# Fitting a minibinder to a bacterial reductive aminase-like protein

How can a small protein cover a surface that mixes greasy, polar and charged side chains? Burying hydrocarbon is favorable, but burying a polar group without a partner is costly. That is the problem posed by this largely helical site on a bacterial NADPH-dependent reductive aminase-like C-terminal domain-containing protein. All structures and binding effects here are computed, and none is measured.

Target sequence: MARPPKRAPPPSGSKPTFDAHIGTLKALGAAAYLGADAGLASLHDLALLSGMYGLFAGFFHATALVDSEGIHAREFLQLLGPWMTAMMGELPGYAEKIDSGGHGLNVVSNLAMQATSLENILTATREQGVATSLLAPLLDLFRKRDSAGHGDEDISGVFELIRRRSGAGT

Starting binder, 83 residues: SLRVFILRAPLRQAREYQADVEENPEDYRDPALLEEMREEVGGLTRVLRFVAGLYEKDATPEERELIRRTGDALDRATRRLNQ

The two are predicted to dock like this:
Amino acid sequence: MARPPKRAPPPSGSKPTFDAHIGTLKALGAAAYLGADAGLASLHDLALLSGMYGLFAGFFHATALVDSEGIHAREFLQLLGPWMTAMMGELPGYAEKIDSGGHGLNVVSNLAMQATSLENILTATREQGVATSLLAPLLDLFRKRDSAGHGDEDISGVFELIRRRSGAGT
Amino acid sequence: SLRVFILRAPLRQAREYQADVEENPEDYRDPALLEEMREEVGGLTRVLRFVAGLYEKDATPEERELIRRTGDALDRATRRLNQ
């Protein structure tokens, strides 16, 4: 995840106790002061961690593929690390399409093509004797979105399958 | 195409490195920042060479141009960091 432009300062509390200790609270954790909306702060923490674990899952799967041929993880990371860093540059465009719903705009490689690519990756995964469990659910979502008639969209359209459904569907 | 999709991310990143180094030369007088940027530019250069090798036999003119532009940006960034 790209670093936010700046860390949000703690909300200004009007209480004298907060003002007198603000430096200590910042050092010990702004989360304690932000606990006034503890549910939203906790959700943000879990969301960030979920992104982190998703990143690790991608690293584990990719590394397992080359590990099956005796390539060491440290060596592969010299290629994979810069690769993943470059791919982070795609996220702002996906975020824009998620917010606008415009998944069909300015598509360079559509969902149908990328689903075929991901299927080929999982075929190679099985052929190498590597578990498919980390990526198979993603292919399922790509195929589901494609079969629903959205194959010409960007892969950001897969987000619509995981987004919270309307209140009628809850 | 998938290859064009793949190649545009390294190009964007390479141009960002080039612009950063060219527009902010004072930042890279700091030895820690210089070392970090050299590592980042070097890492992306390894990615480019690997990808170029994968595509060389049947790259389209558009794909070759994306590879060339990426290499040029990385070469410029490298030269600035070494001066």

Every mutation is in the binder. Each mutant is compared with the parent sequence, the best design so far, and its mutations are kept only if it is predicted to do better.

## p.Arg12Tyr+p.Leu44Phe+p.Arg46Lys

Arg12 forms a salt bridge with target Glu90, Leu44 grazes target Pro82 and Ala86, and Arg46 hydrogen-bonds to the target's Gln78 backbone. Would these mutations be expected to raise or lower binding?

Result: Lower it sharply, most likely. No reliable binding arrangement emerges. Tyrosine cannot supply the salt bridge's positive charge, but any of the mutations could be responsible.

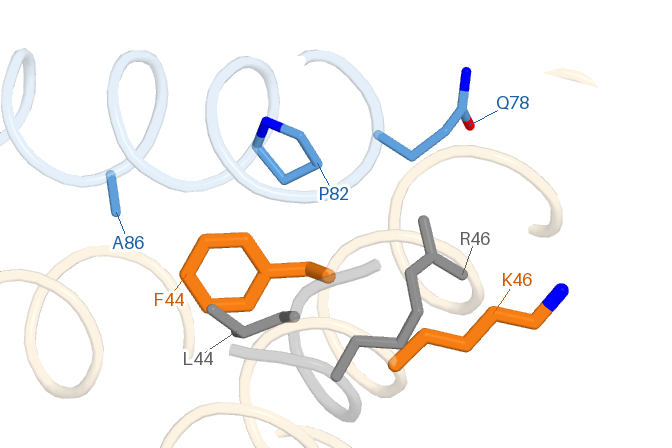
Binder p.Arg46Lys and p.Leu44Phe near target Gln78, Pro82 and Ala86, with old side chains gray, new ones orange and target residues blue. Only one of the repeated predictions is pictured each time, with dashes for its possible hydrogen bonds; the description keeps to bonds found in a majority of the models.

## p.Arg3Gln

Arg3, in the first helix, has no lasting target contact. Is glutamine a neutral change for binding?

Result: No, it is predicted to be detrimental. The binder's placement becomes uncertain, which the contacts do not explain.

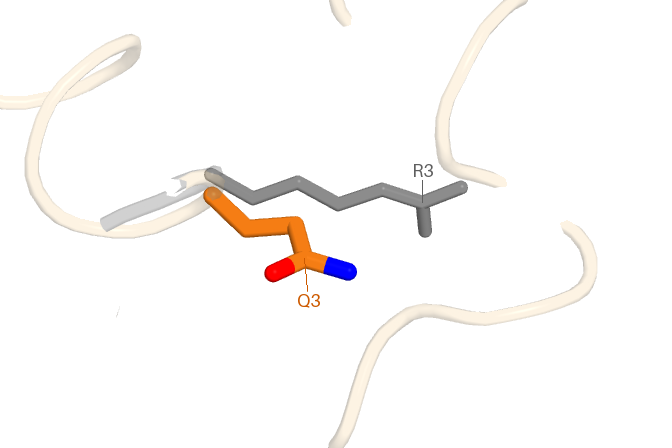
Binder p.Arg3Gln, with no target residue near enough to draw.

## p.Leu2Asn

Leu2 rests against target Gln114. Is the binder improved by asparagine here?

Result: It appears not; predicted binding worsens. Asn2 hydrogen-bonds to target Ser109, but the binder shifts, and Ser1 and Val4 lose their hold on target Val108. The new bond probably cannot repay those losses.

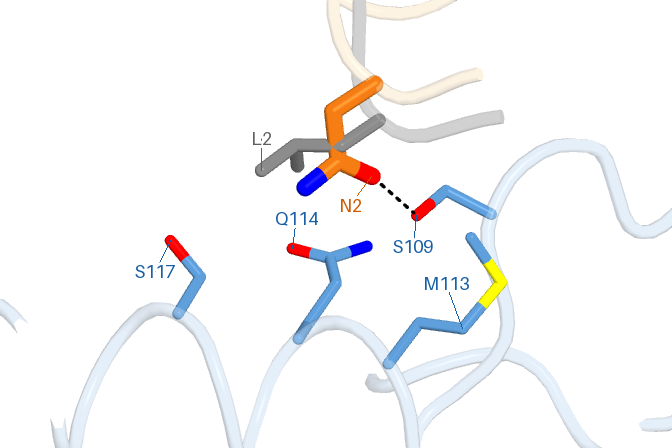
Binder p.Leu2Asn near target Ser109, Met113, Gln114 and Ser117.

## p.Glu40Asp

Glu40, in the third helix, makes no consistent target contact. Is the aspartate mutant better, worse or the same?

Result: About the same, by prediction. Asp40 keeps the charge and also stays clear of the target, so shortening probably matters little.

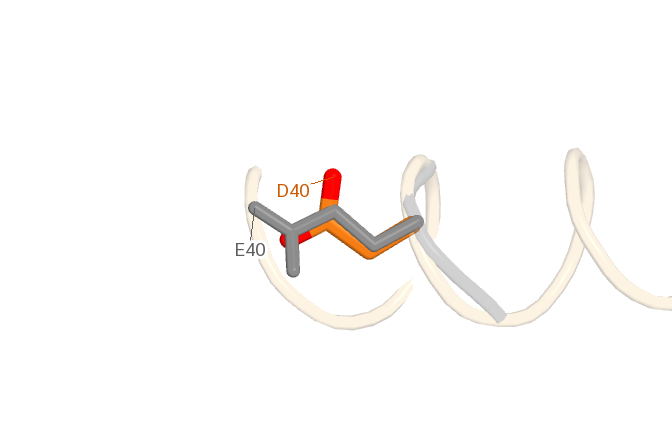
Binder p.Glu40Asp, with no target residue within drawing range.

## p.Phe5Val+p.Gly43Phe+p.Val47Phe

Phe5 lies against target Ser109 and Gln114, Gly43 skims target Pro82, and Val47 meets target Pro82 and Trp83. Should these mutations raise or lower binding?

Result: Lower it greatly, the predictions say. The complex cannot be modelled with confidence. Removing one ring may leave a gap, while adding two may crowd the third helix's contact face.

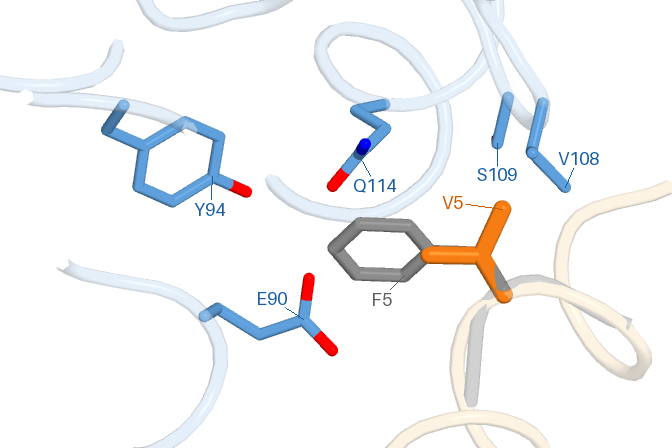
Binder p.Phe5Val, overlaid on the parent's pose, near target Glu90, Tyr94, Val108, Ser109 and Gln114.

## p.Leu2His+p.Val4Arg+p.Gln13Val

Leu2, Val4 and Gln13 touch target Gln114, Val108 and Ala86, respectively. Is this combination neutral?

Result: No, it is predicted to be highly detrimental, with no dependable placement. Polar replacements for two hydrophobic contacts may be costly, though the mutations' effects cannot be separated here.

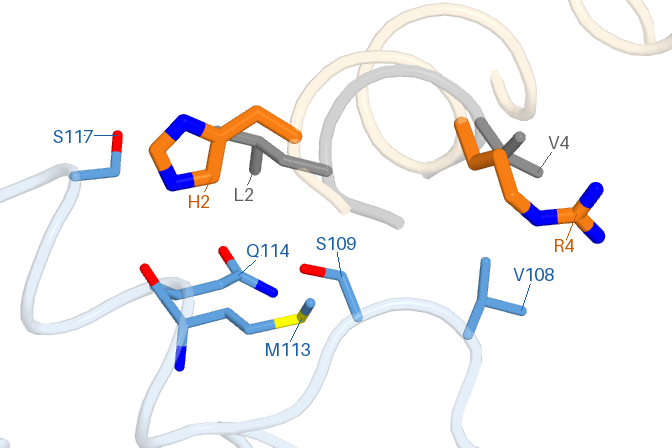
Binder p.Leu2His and p.Val4Arg, overlaid on the parent's pose, near target Val108, Ser109 and Gln114.

## p.Gln13Val

Gln13 leans on target Ala86. Does valine alone improve the binder?

Result: It appears not; modelled binding worsens. Val13 still meets Ala86, so the contacts offer no explanation. Valine's branching near the backbone may suit the helix less well.

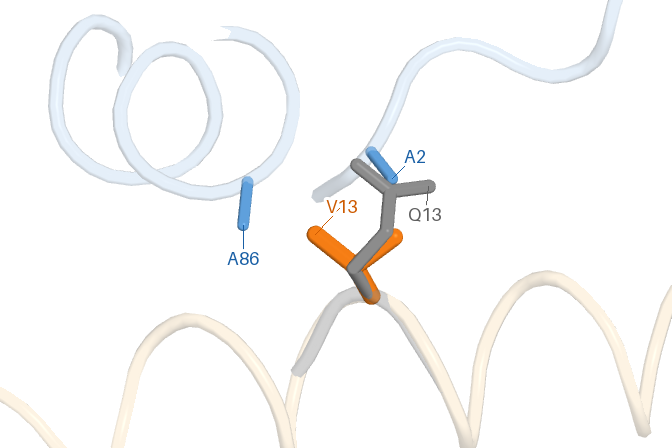
Binder p.Gln13Val near target Ala2 and Ala86, with the parent overlaid on the new pose.

## p.Pro10Phe+p.Glu22Asp+p.Phe50Lys

Pro10 brushes target Ala86, Glu22 has no regular partner, and Phe50 sits against target Leu79. Is this mutant better, worse or the same?

Result: Better, by prediction, and it becomes the parent sequence. Phe10 nestles against target Trp83, Ala86 and Met87, Asp22 stays free, and Lys50 still reaches Leu79. The binder's Leu2 gains a backbone hydrogen bond to Ser109 and Phe5 meets Glu90, while Arg46 loses its bond to the Gln78 backbone and Val47 leaves Trp83. Replacing a helix-disrupting proline with a ring that covers hydrophobic surface plausibly helps, but no mutant isolates it.

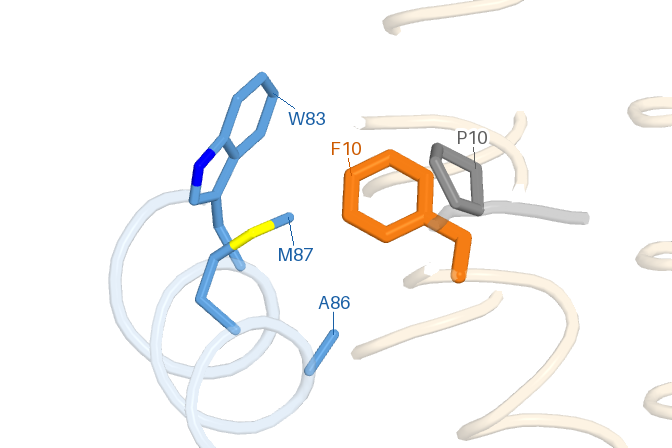
Binder p.Pro10Phe near target Trp83, Ala86 and Met87.

## p.Val47Ile

Val47 now contacts target Leu79 and Pro82. Would isoleucine be expected to raise or lower binding?

Result: Lower it, most likely. Ile47 keeps Leu79 but trades Pro82 for Trp83, suggesting that the extra carbon alters a snug fit.

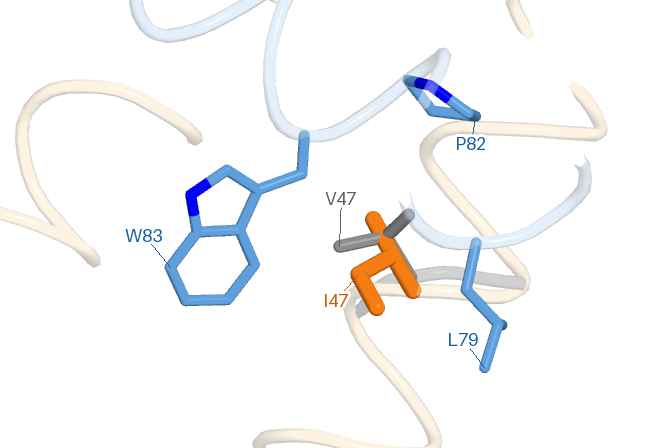
Binder p.Val47Ile near target Leu79, Pro82 and Trp83.

## p.Val4Ala+p.Glu16Ala+p.Val47Ala

Val4 touches target Val108, Glu16 has no stable contact, and Val47 meets target Leu79 and Pro82. Are these alanines neutral?

Result: No, together they are predicted to be very detrimental. Ala4 and Ala47 scarcely reach the valines' partners, Ala16 stays free, and binder Arg12 loses contact with target Gly89. Thinner hydrophobic packing is a likely cause.

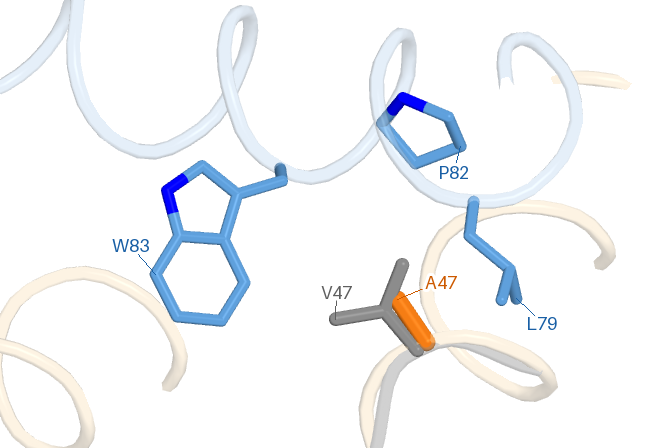
Binder p.Val47Ala near target Leu79, Pro82 and Trp83.

## p.Arg3Gln

Arg3 has no lasting target contact in the present parent sequence either. Does glutamine improve this binder?

Result: It appears so in the predictions, and the mutation is carried forward. Gln3 finds no partner, so contacts do not explain the gain. The earlier loss suggests that its effect depends on the surrounding sequence.

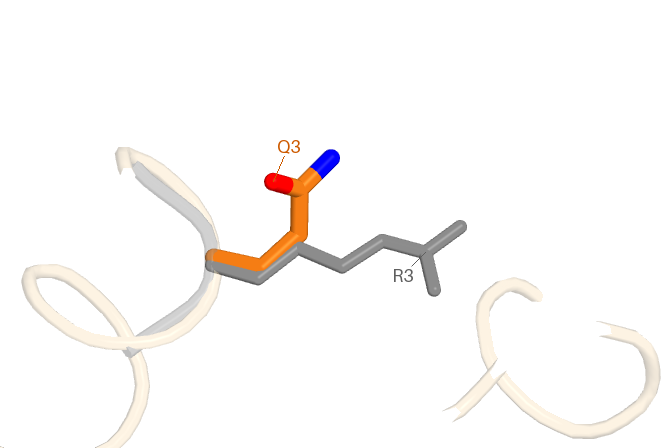
Binder p.Arg3Gln, with no target residue close enough to show.

## p.Ser1Pro

Ser1 makes a backbone-to-backbone hydrogen bond with target Val108. Is the proline mutant better, worse or the same?

Result: About the same, as computed, so serine stays. Pro1 lacks that bond and lightly touches target Val108, Ser109 and Met113, suggesting that the bond is dispensable.

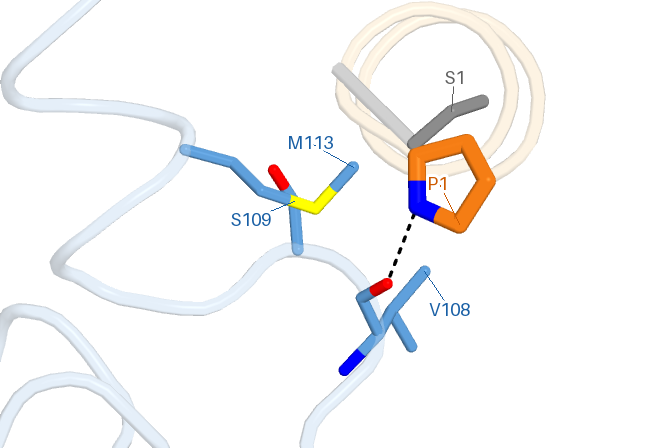
Binder p.Ser1Pro near target Val108, Ser109 and Met113.

## p.Gly43Leu

Gly43 only just reaches target Pro82. Should leucine raise or lower binding?

Result: Lower it, most likely. Leu43 presses against Pro82, but its bulk may hinder the helices' close approach.

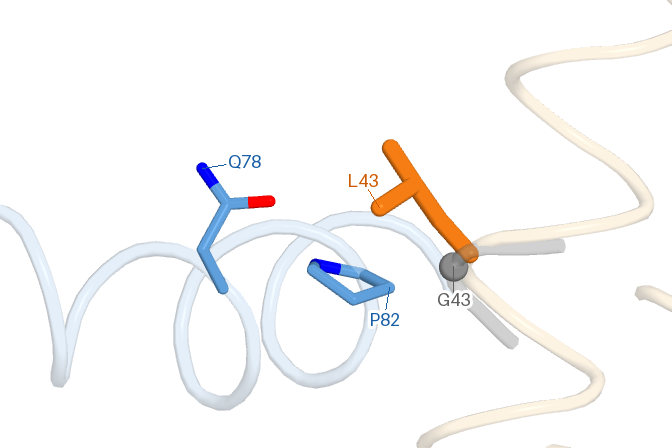
Binder p.Gly43Leu near target Gln78 and Pro82.

## p.Gly43Phe

Gly43 again starts out skimming target Pro82. Is phenylalanine a neutral change?

Result: No, it is predicted to be severely detrimental. Phe43 also lies against Pro82. The larger side chain brings a larger loss than leucine does, pointing to limited room.

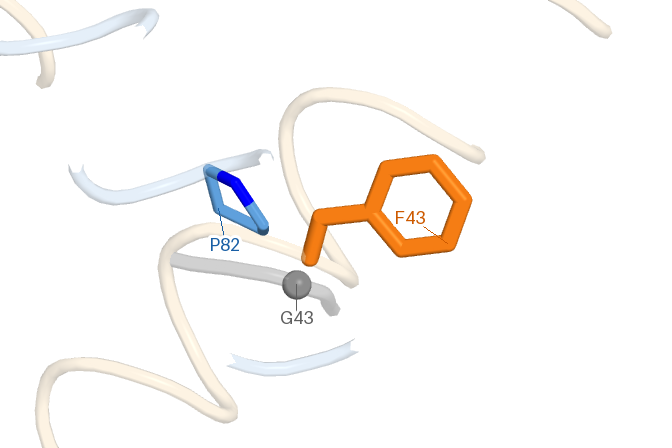
Binder p.Gly43Phe near target Pro82.

## p.Glu16Arg

Glu16, in the first helix, has no consistent target partner. Is the binder improved by arginine?

Result: It appears so; predicted binding improves, making this the parent sequence. Arg16 grazes target Ala86 and Gly89. Binder Phe5 gains Tyr94, while Arg12 loses Gly89 and Lys50 loses Leu79. Reversing the charge may suit the neighborhood of target Glu90, though no new salt bridge appears.

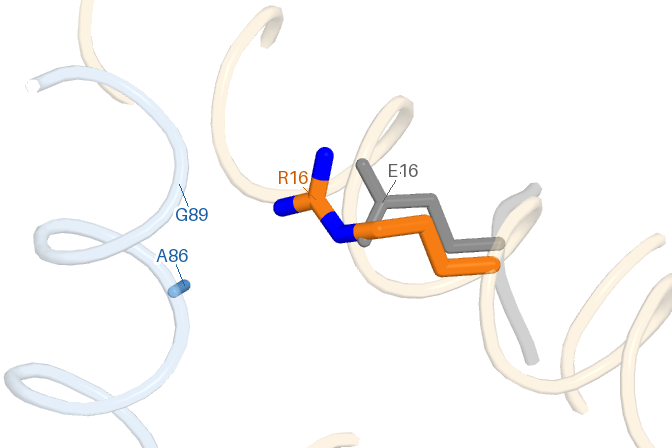
Binder p.Glu16Arg near target Ala86 and Gly89.

## p.Arg12Glu

Arg12 pairs with target Glu90 in a salt bridge. Is the glutamate mutant better, worse or the same?

Result: Far worse, by prediction, and no credible complex emerges. Attraction probably gives way to repulsion. The earlier Tyr12 mutant also lacked the positive charge.

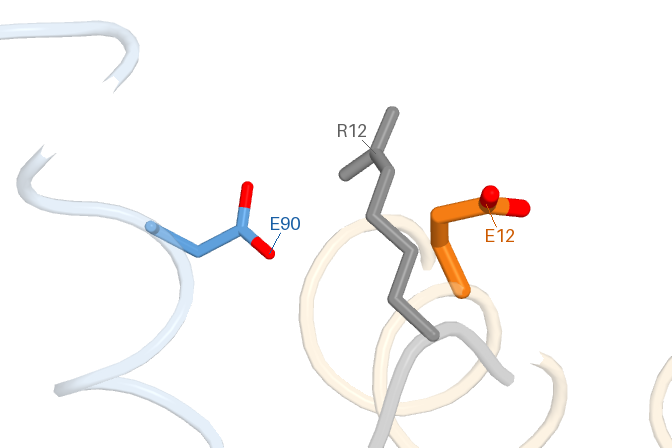
Binder p.Arg12Glu, overlaid on the parent's pose, near target Glu90.

## The final design

The best design carries p.Arg3Gln+p.Pro10Phe+p.Glu16Arg+p.Glu22Asp+p.Phe50Lys. It is predicted to bind far better than the starting binder, through a confidently modelled interface.

Final sequence: SLQVFILRAFLRQARRYQADVDENPEDYRDPALLEEMREEVGGLTRVLRKVAGLYEKDATPEERELIRRTGDALDRATRRLNQ

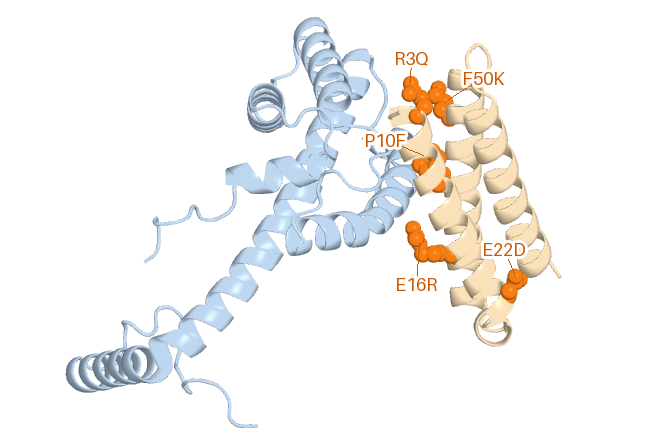
The final complex, with the target pale blue, the binder pale orange and side chains that differ from the start as orange spheres.

## What does this target want from a binder?

The predictions favor a hydrophobic face on the binder's first helix. Leu2 and Val4 meet target Gln114 and Val108, Phe5 covers target Glu90 and Tyr94, and Ile6, Ala9 and Phe10 span target Trp83, Ala86 and Met87. Alongside them, the predictions favor positive Arg12 opposite target Glu90, glutamine over valine at 13, and arginine over glutamate at 16.

On the third helix, they favor compact side chains facing target Leu79 and Pro82: glycine at 43 and valine at 47. Binder Arg46 adds a hydrogen bond to target Gln78 in the final model.

The changes to avoid, on these predictions, are bulk at 43, resizing Val47, a negative charge at 12, and polar replacements in the hydrophobic contacts at 2 and possibly 4.